User: What surface of this Bacillota sortase does the minibinder cover?

Target: MEDNLKRKGNFDFDSVESISNELVLKAQFKNNDLPIIGGIAIHNVKLSLPIYNGLDNTSLLSGAGTMKPDQQMGKRNYALASHSAKDKTILFSPLEFISLKEKIYVTDLKNIYIYQVSFKEKVDPLRVEVIDDIPNKNMITLVTCGDLAAVTRLIVQGTLIDTVEFKNANQYIHSLFS

Starting binder: NMIINKLEEIQLKIFVAMWMVRQLLLAGNEEYREELEELKEALKEANFKVQALIQKLEEEEAQ

Computed backbone of the complex, before any changes:
Amino acid sequence: MEDNLKRKGNFDFDSVESISNELVLKAQFKNNDLPIIGGIAIHNVKLSLPIYNGLDNTSLLSGAGTMKPDQQMGKRNYALASHSAKDKTILFSPLEFISLKEKIYVTDLKNIYIYQVSFKEKVDPLRVEVIDDIPNKNMITLVTCGDLAAVTRLIVQGTLIDTVEFKNANQYIHSLFS
Amino acid sequence: NMIINKLEEIQLKIFVAMWMVRQLLLAGNEEYREELEELKEALKEANFKVQALIQKLEEEEAQ
């Protein structure tokens, strides 16, 4: 513990800050046992979830999982999936109520990536191209699984409009992840 | 429903596997095109079987 705090004054500043921010996110999401790689927040639909690496069952029951190997927040098509449930307040269920132009905030605890919703459609569940990387475009794709209709799948996409350092973000942005 | 949640996880993994096959086709790999297309069709069939089972379980819950 103390060694990590001493690094704050040394050349390993980013390491100490990352550990501290991870602890804050774990506290906010109630001590889950999975390593959190970040968080996603959408204020207007009251969505705030941890992001985990991969589509493991335990990840999808408590947050959002990354869909493609070697994805990087803020670059190319950052694709996340989670469940849609009968309770419209949990996991990705609130995406049903999102509107175009609303902001999606994503953080890796170093930066906050701000996307603006540009697409919301129910599409054929086999339309896998929705998670393709698109040349020269930095975007996010949110894929619901478990849509009760089962005939279509809700896809929400947004375009990256800003990136700010996590430590320099204002109090409003920090509160979105609480 | 625990079974439906696991089937939805499986369906997501099939989606990603289909996407991966798509990436191999887009990268060319013309000498294996026929086999890759057959693999894509097999994944589609697996998806439909998972979807059918989810629908059956959802109908049973509604009764």
């Amino acid at each position: 513990m103390e060694d990590n705090l001493k690094r704050k004054g040394n050349f390993d500043f980013d390491s100490v800050e990352s550990i501290s921010n991870e602890l804050v996110l774990k506290a906010q999401f109630k001590n889950n046992d999975l390593p959190i790689i970040g968080g996603i927040a959408i204020h207007n639909v009251k969505l705030s979830l941890p992001i985990y690496n991969g589509l493991d069952n335990t990840s999808l029951l408590s947050g959002a999982g990354t869909m493609k190997p070697d994805q990087q927040m803020g670059k190319r098509n950052y694709a996340l999936a989670s469940h849609s449930a009968k309770d419209k307040t949990i996991l990705f269920s609130p995406l049903e109520f999102i509107s175009l132009k609303e902001k999606i905030y994503v953080t890796d605890l170093k930066n906050i990536y701000i996307y603006q919703v540009s697409f919301k459609e129910k599409v054929d569940p086999l339309r896998v191209e929705v998670i393709d990387d698109i040349p020269n475009k930095n975007m996010i794709t949110l894929v619901t699984c478990g849509d009760l209709a089962a005939v279509t799948r809700l896809i929400v996409q947004g375009t990256l409009i800003d990136t700010v350092e996590f430590k320099n973000a204002n109090q409003y942005i920090h509160s979105l992840f609480s | 429903n625990m079974i439906i949640n696991k089937l939805e996880e499986i369906q997501l993994k099939i989606f990603v596997a289909m996407w991966m096959v798509r990436q191999l086709l887009l990268a060319g790999n013309e000498e294996y095109r026929e086999e890759l297309e057959e693999l894509k069709e097999a994944l589609k069939e697996a998806n439909f079987k998972v979807q059918a089972l989810i629908q059956k379980l959802e109908e049973e819950e509604a009764q």

Expert: Its first helix lies across a largely nonpolar patch including target Leu60, Met67, Ala81, Val128 and Cys145, bordered by His83 and Asp132. Its second helix rests mainly against Leu126 in a target loop. All structures and binding effects here are computed predictions, not experimental measurements.

User: What does E8Q/F15L/E58D do?

Expert: Predicted affinity falls sharply, and the mutant cannot be placed reliably. In the incumbent, the best design so far, Glu8 hydrogen-bonds to target His83, Phe15 nestles among target Met67, Val128 and Ile131, and Glu58 touches target Leu148. Leucine may underfill the ring's space, but no substitution is isolated.

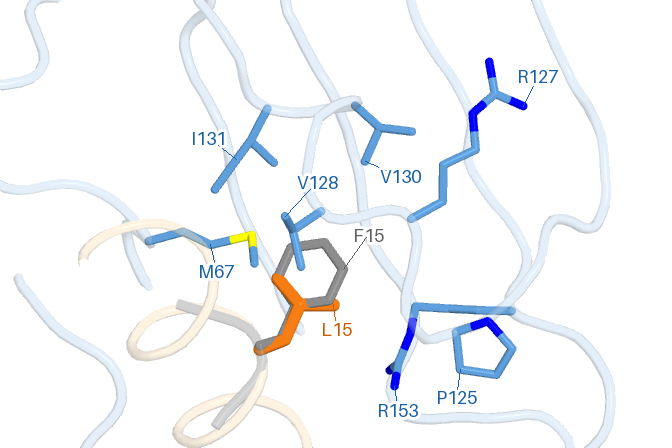
F15L near target Met67, Val128 and Ile131, with the old side chain gray, the new orange and target residues blue. Here and below, any dashes link polar atoms that lie close in one sampled model; the text follows the consensus of the predictions, so the two can differ.

User: And E9P/L12R/Q55R?

Expert: This is computed to be strongly unfavorable, with no dependable pose. Proline probably disrupts the first helix, while arginine puts a charge where binder Leu12 meets target Leu60, Ala81 and Cys145.

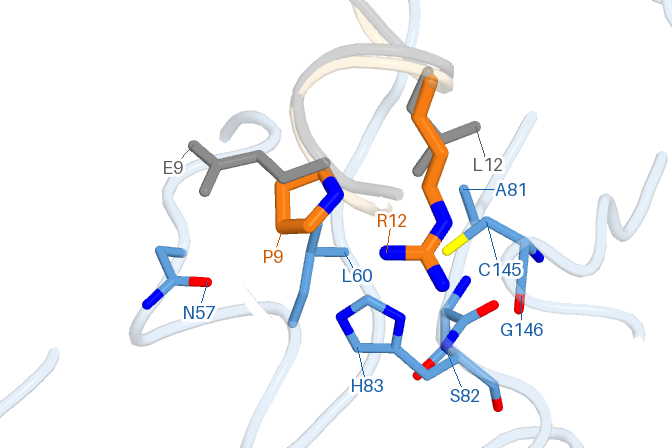
L12R and E9P overlaid on the earlier pose, near target Asn57, Leu60 and Cys145.

User: How does K6R/L12M/W19G fare?

Expert: It is expected to reduce affinity greatly, and its placement is uncertain. Binder Trp19 lies against target Lys68, Val128 and Ile131 and hydrogen-bonds to Asp132. Glycine removes that side chain and favors helices poorly, making it the likeliest cause.

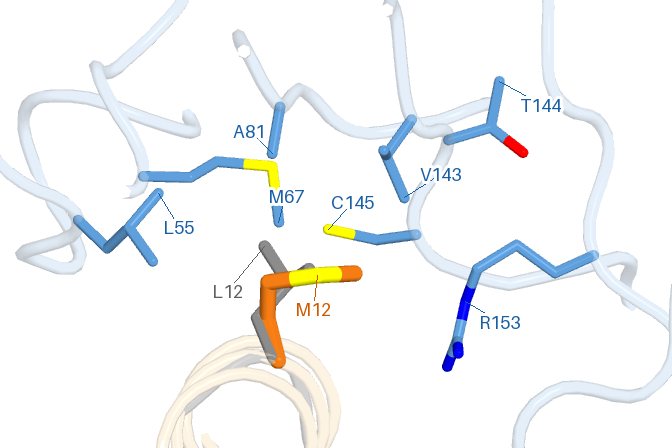
L12M near target Ala81, Val143 and Cys145.

User: What about F15Y/Q55M/E61R?

Expert: Predicted affinity falls. The binder adopts a different pose, with its Tyr15 against target Leu109, Phe166 and Phe177 and hydrogen-bonded to His174. The original, mostly nonpolar site may accommodate a hydroxyl poorly.

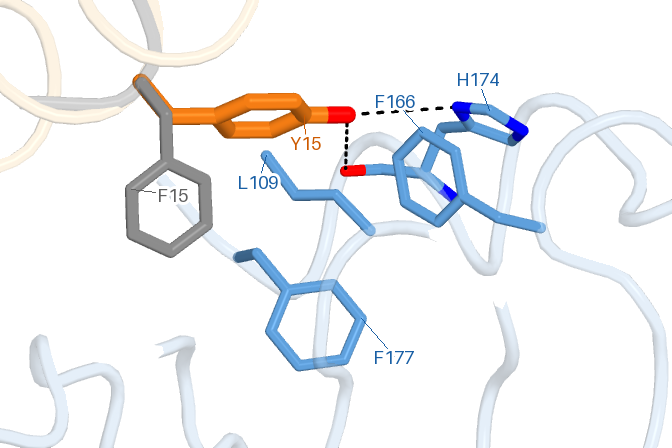
F15Y near target Phe166, His174 and Phe177, with the old binder overlaid on the new pose.

User: And V16Q/M18V/W19L?

Expert: The combination is computed to be highly unfavorable and yields no trustworthy complex. Binder Val16, beside target Met67, turns polar, while the side chains covering target Leu126 and Ile131 shrink. Leucine also cannot supply tryptophan's hydrogen bond, so several losses may combine.

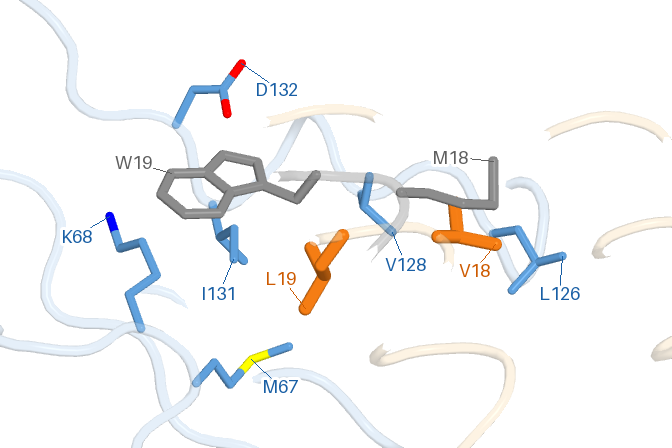
W19L and M18V near target Leu126, Ile131 and Asp132.

User: What happens with E9Q/F15L/Q51W?

Expert: Predicted affinity falls steeply, leaving the binding mode unresolved. Both mutants containing F15L fare badly, hinting that the ring matters, though tryptophan might also crowd target Ala150, which binder Gln51 touches.

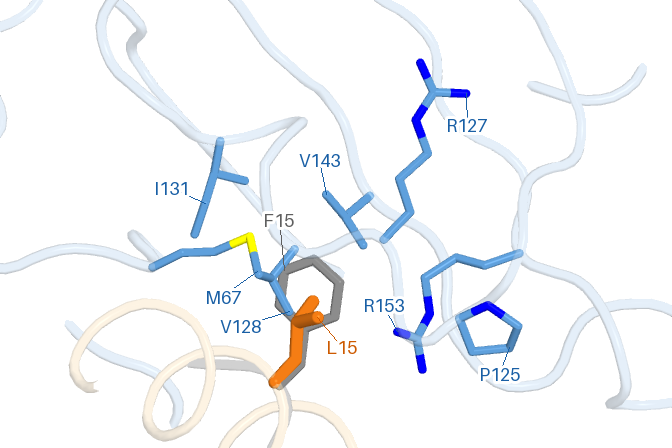
F15L among target Met67, Val128 and Arg153.

User: How about K6E/E9A/V16A?

Expert: This is expected to reduce affinity. Binder Ala9 removes a like-charge pairing with target Asp56 but loses contact with target Leu60, and binder Ala16 only grazes target Met67. Lost packing plausibly outweighs any charge relief.

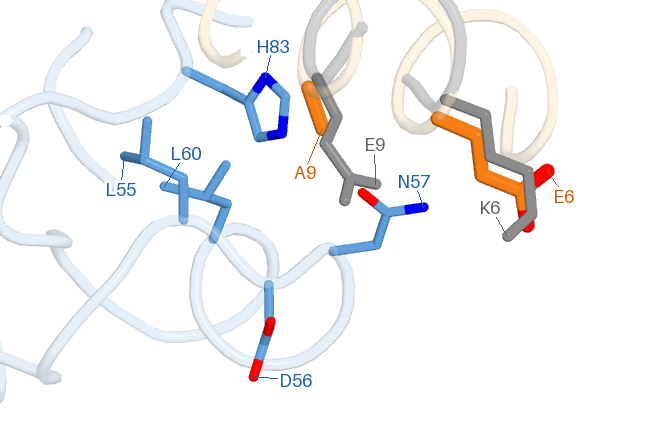
E9A and K6E near target Asp56, Asn57 and Leu60.

User: And E9W/W19F/R22K?

Expert: Predicted affinity falls a long way, and no clear pose emerges. Binder Trp19 and Arg22 both engage target Asp132. Phenylalanine cannot donate that hydrogen bond, lysine may form the salt bridge less well, and bulk at binder position 9 could also interfere.

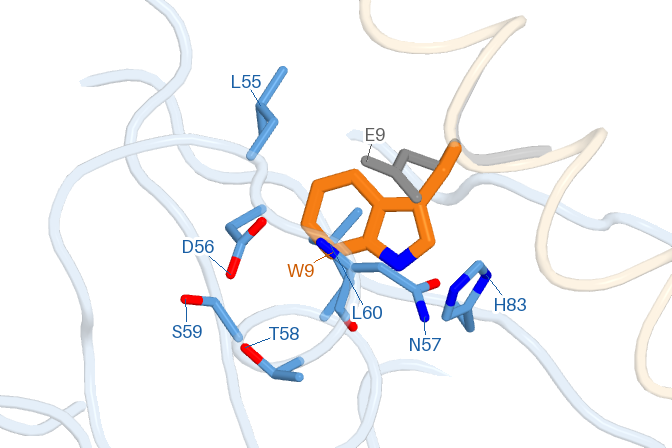
E9W overlaid on the earlier pose, near target Asp56, Asn57 and Leu60.

User: What does K6R/K13N/F48Y do?

Expert: Predicted affinity rises, and this mutant becomes the incumbent. Binder Arg6 settles against target Asn57, which lysine only brushed, and binder Met20 gains contact with target Pro69. Binder Tyr48 stays on target Leu126, while binder Asn13 largely releases target Leu55. The added packing may help, though individual contributions are unresolved.

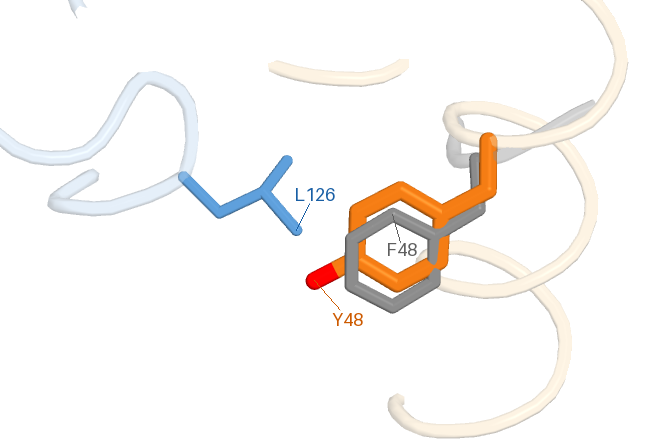
F48Y beside target Leu126.

User: And M18I/K44E?

Expert: Predicted affinity is essentially unchanged, so the incumbent stays. Binder position 18 trades target Leu126 for Val128, and binder Glu44 touches target Leu126 as lysine did. Binder Phe15 gains target Arg153 while binder Met20 loses target Pro69, perhaps an even exchange.

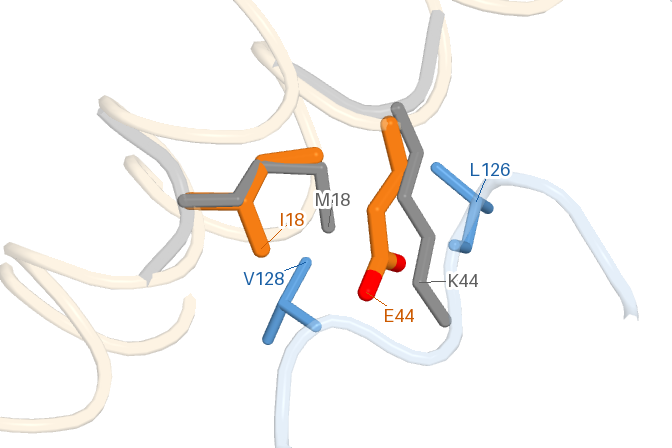
M18I and K44E near target Leu126 and Val128.

User: What about L12M/N13K/N47Y?

Expert: This is computed to be favorable, and all three substitutions carry forward. Binder Tyr47 keeps target Leu126, adds Pro125 and hydrogen-bonds to Arg153, suggesting that a ring with a polar tip suits this spot. Binder Met12 exchanges target Leu60 and Ala81 for Val143, and the restored Lys13 regains target Leu55. Contacts with target Pro69 and Ala150 lapse.

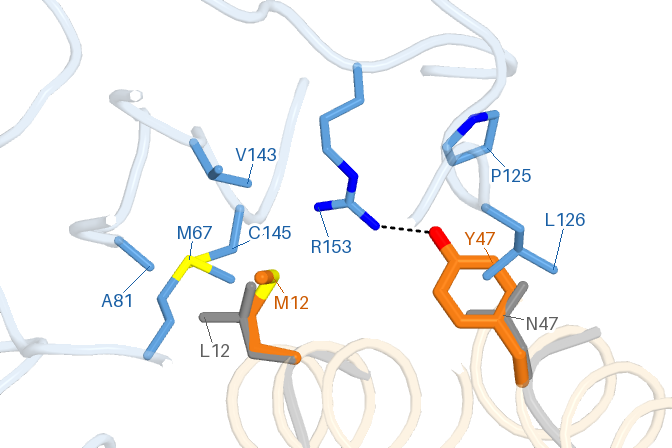
L12M and N47Y near target Pro125, Val143, Cys145 and Arg153.

User: How does R6A/M12S/R22M fare?

Expert: It is expected to reduce affinity severely, with no credible placement. Methionine cannot form the salt bridge to target Asp132, and small, polar serine probably leaves target Val143 and Cys145 uncovered. Alanine likely gives up target Asn57 too.

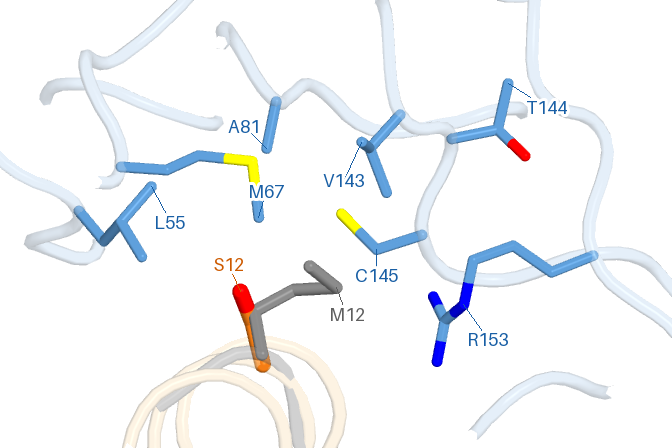
M12S overlaid on the earlier pose, near target Val143 and Cys145.

User: And R22S/Y47F/Y48R?

Expert: Predicted affinity falls sharply. Binder Ser22 loses the salt bridge to target Asp132, binder Phe47 keeps its packing but lacks the hydroxyl for target Arg153, and binder Arg48 scarcely reaches target Leu126. Any of these losses could contribute.

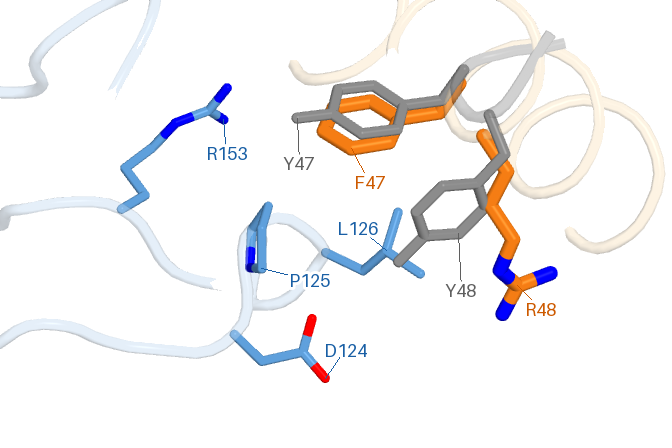
Y47F and Y48R near target Pro125, Leu126 and Arg153.

User: What happens with V16Y/Y47A?

Expert: The pair is computed to be very unfavorable. Binder Ala47 retains target Leu126 but loses Pro125 and Arg153. Binder Tyr16 meets target Lys68 and Pro69 instead of Met67, and its bulk may shift the helix, since contacts with target Leu60 and Val143 also disappear.

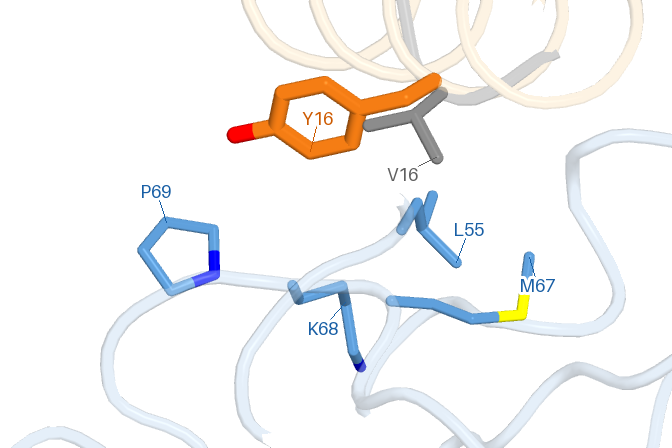
V16Y near target Met67, Lys68 and Pro69.

User: How about M18I/V50A?

Expert: This is expected to enhance affinity and becomes the incumbent. Binder Ile18 holds target Leu126 and adds Val128, although binder Met12 loses target Val143. The branched side chain may fit well here, but M18I brought no net gain alongside K44E in an earlier background. Binder position 50 makes no persistent target contact either way, so contacts cannot explain any part it plays.

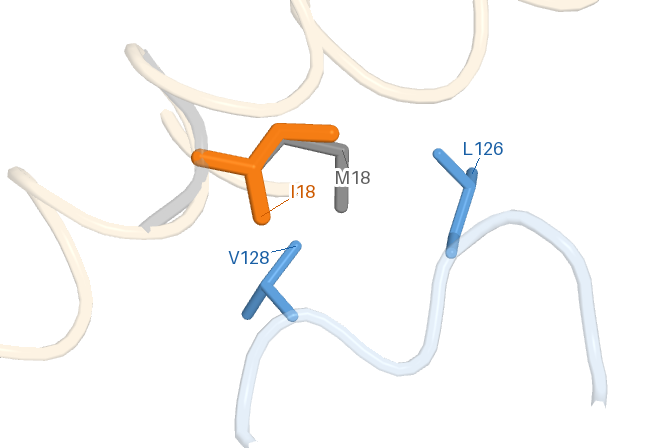
M18I beside target Leu126 and Val128.

User: And R6K/M12L/Y47N?

Expert: Predicted affinity falls with these reversions. Binder Leu12 recovers target Leu60 and Ala81, but binder Lys6 only skims target Asn57, and binder Asn47 loses target Pro125 and the Arg153 hydrogen bond. This again suggests that the tyrosine matters, without isolating it.

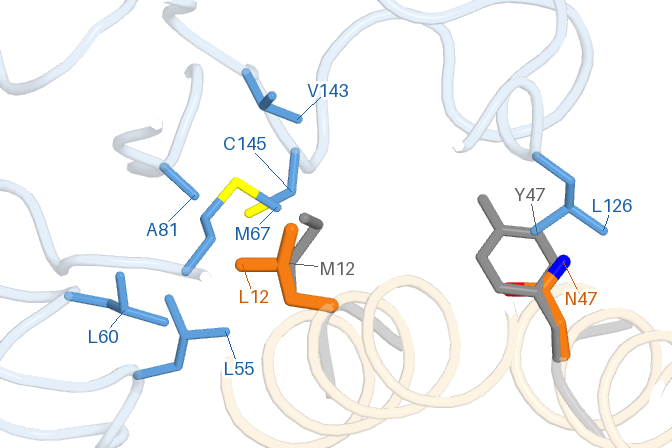
M12L and Y47N near target Leu60, Ala81, Leu126 and Cys145.

User: Which design is best overall?

Expert: The one carrying K6R/L12M/M18I/N47Y/F48Y/V50A. Its predicted affinity is far above the starting binder's, and its interface is modelled with confidence.

Final binder: NMIINRLEEIQMKIFVAIWMVRQLLLAGNEEYREELEELKEALKEAYYKAQALIQKLEEEEAQ

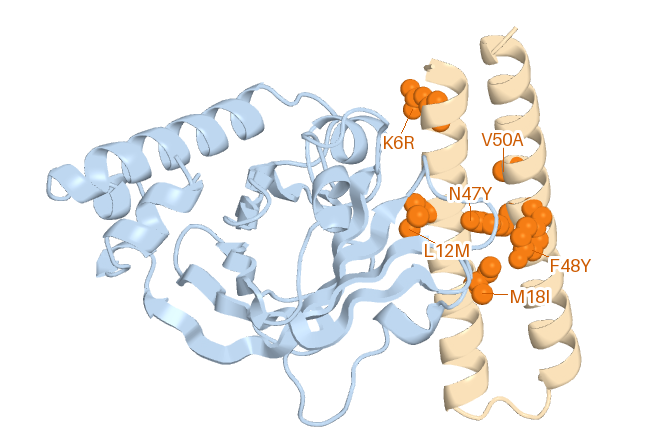
The final complex, with the target pale blue, the binder pale orange and side chains differing from the start as orange spheres.

User: What does this target want from a binder?

Expert: The predictions favor a nonpolar face on the first helix with polar anchors around it, although grouped substitutions make each preference an inference. At the center, binder Phe15 and Trp19 cover target Val128 and Ile131. Around them, the binder does best with methionine or leucine at 12 against target Cys145, compact valine at 16 against target Met67, and isoleucine or methionine at 18 against target Leu126.

For anchors, the favored design pairs binder Glu8 with target His83, and binder Trp19, Arg22 and Gln23 with target Asp132, while binder Arg6 reaches target Asn57. On the second helix, it uses tyrosine at 47 to link target Pro125, Leu126 and Arg153, and an aromatic ring at 48 against target Leu126.

The predictions argue against shrinking binder positions 15, 19 or 47, adding a hydroxyl at 15, making 12 polar or charged, enlarging or trimming 16, giving up the salt bridge at 22, or putting proline or glycine into the first helix.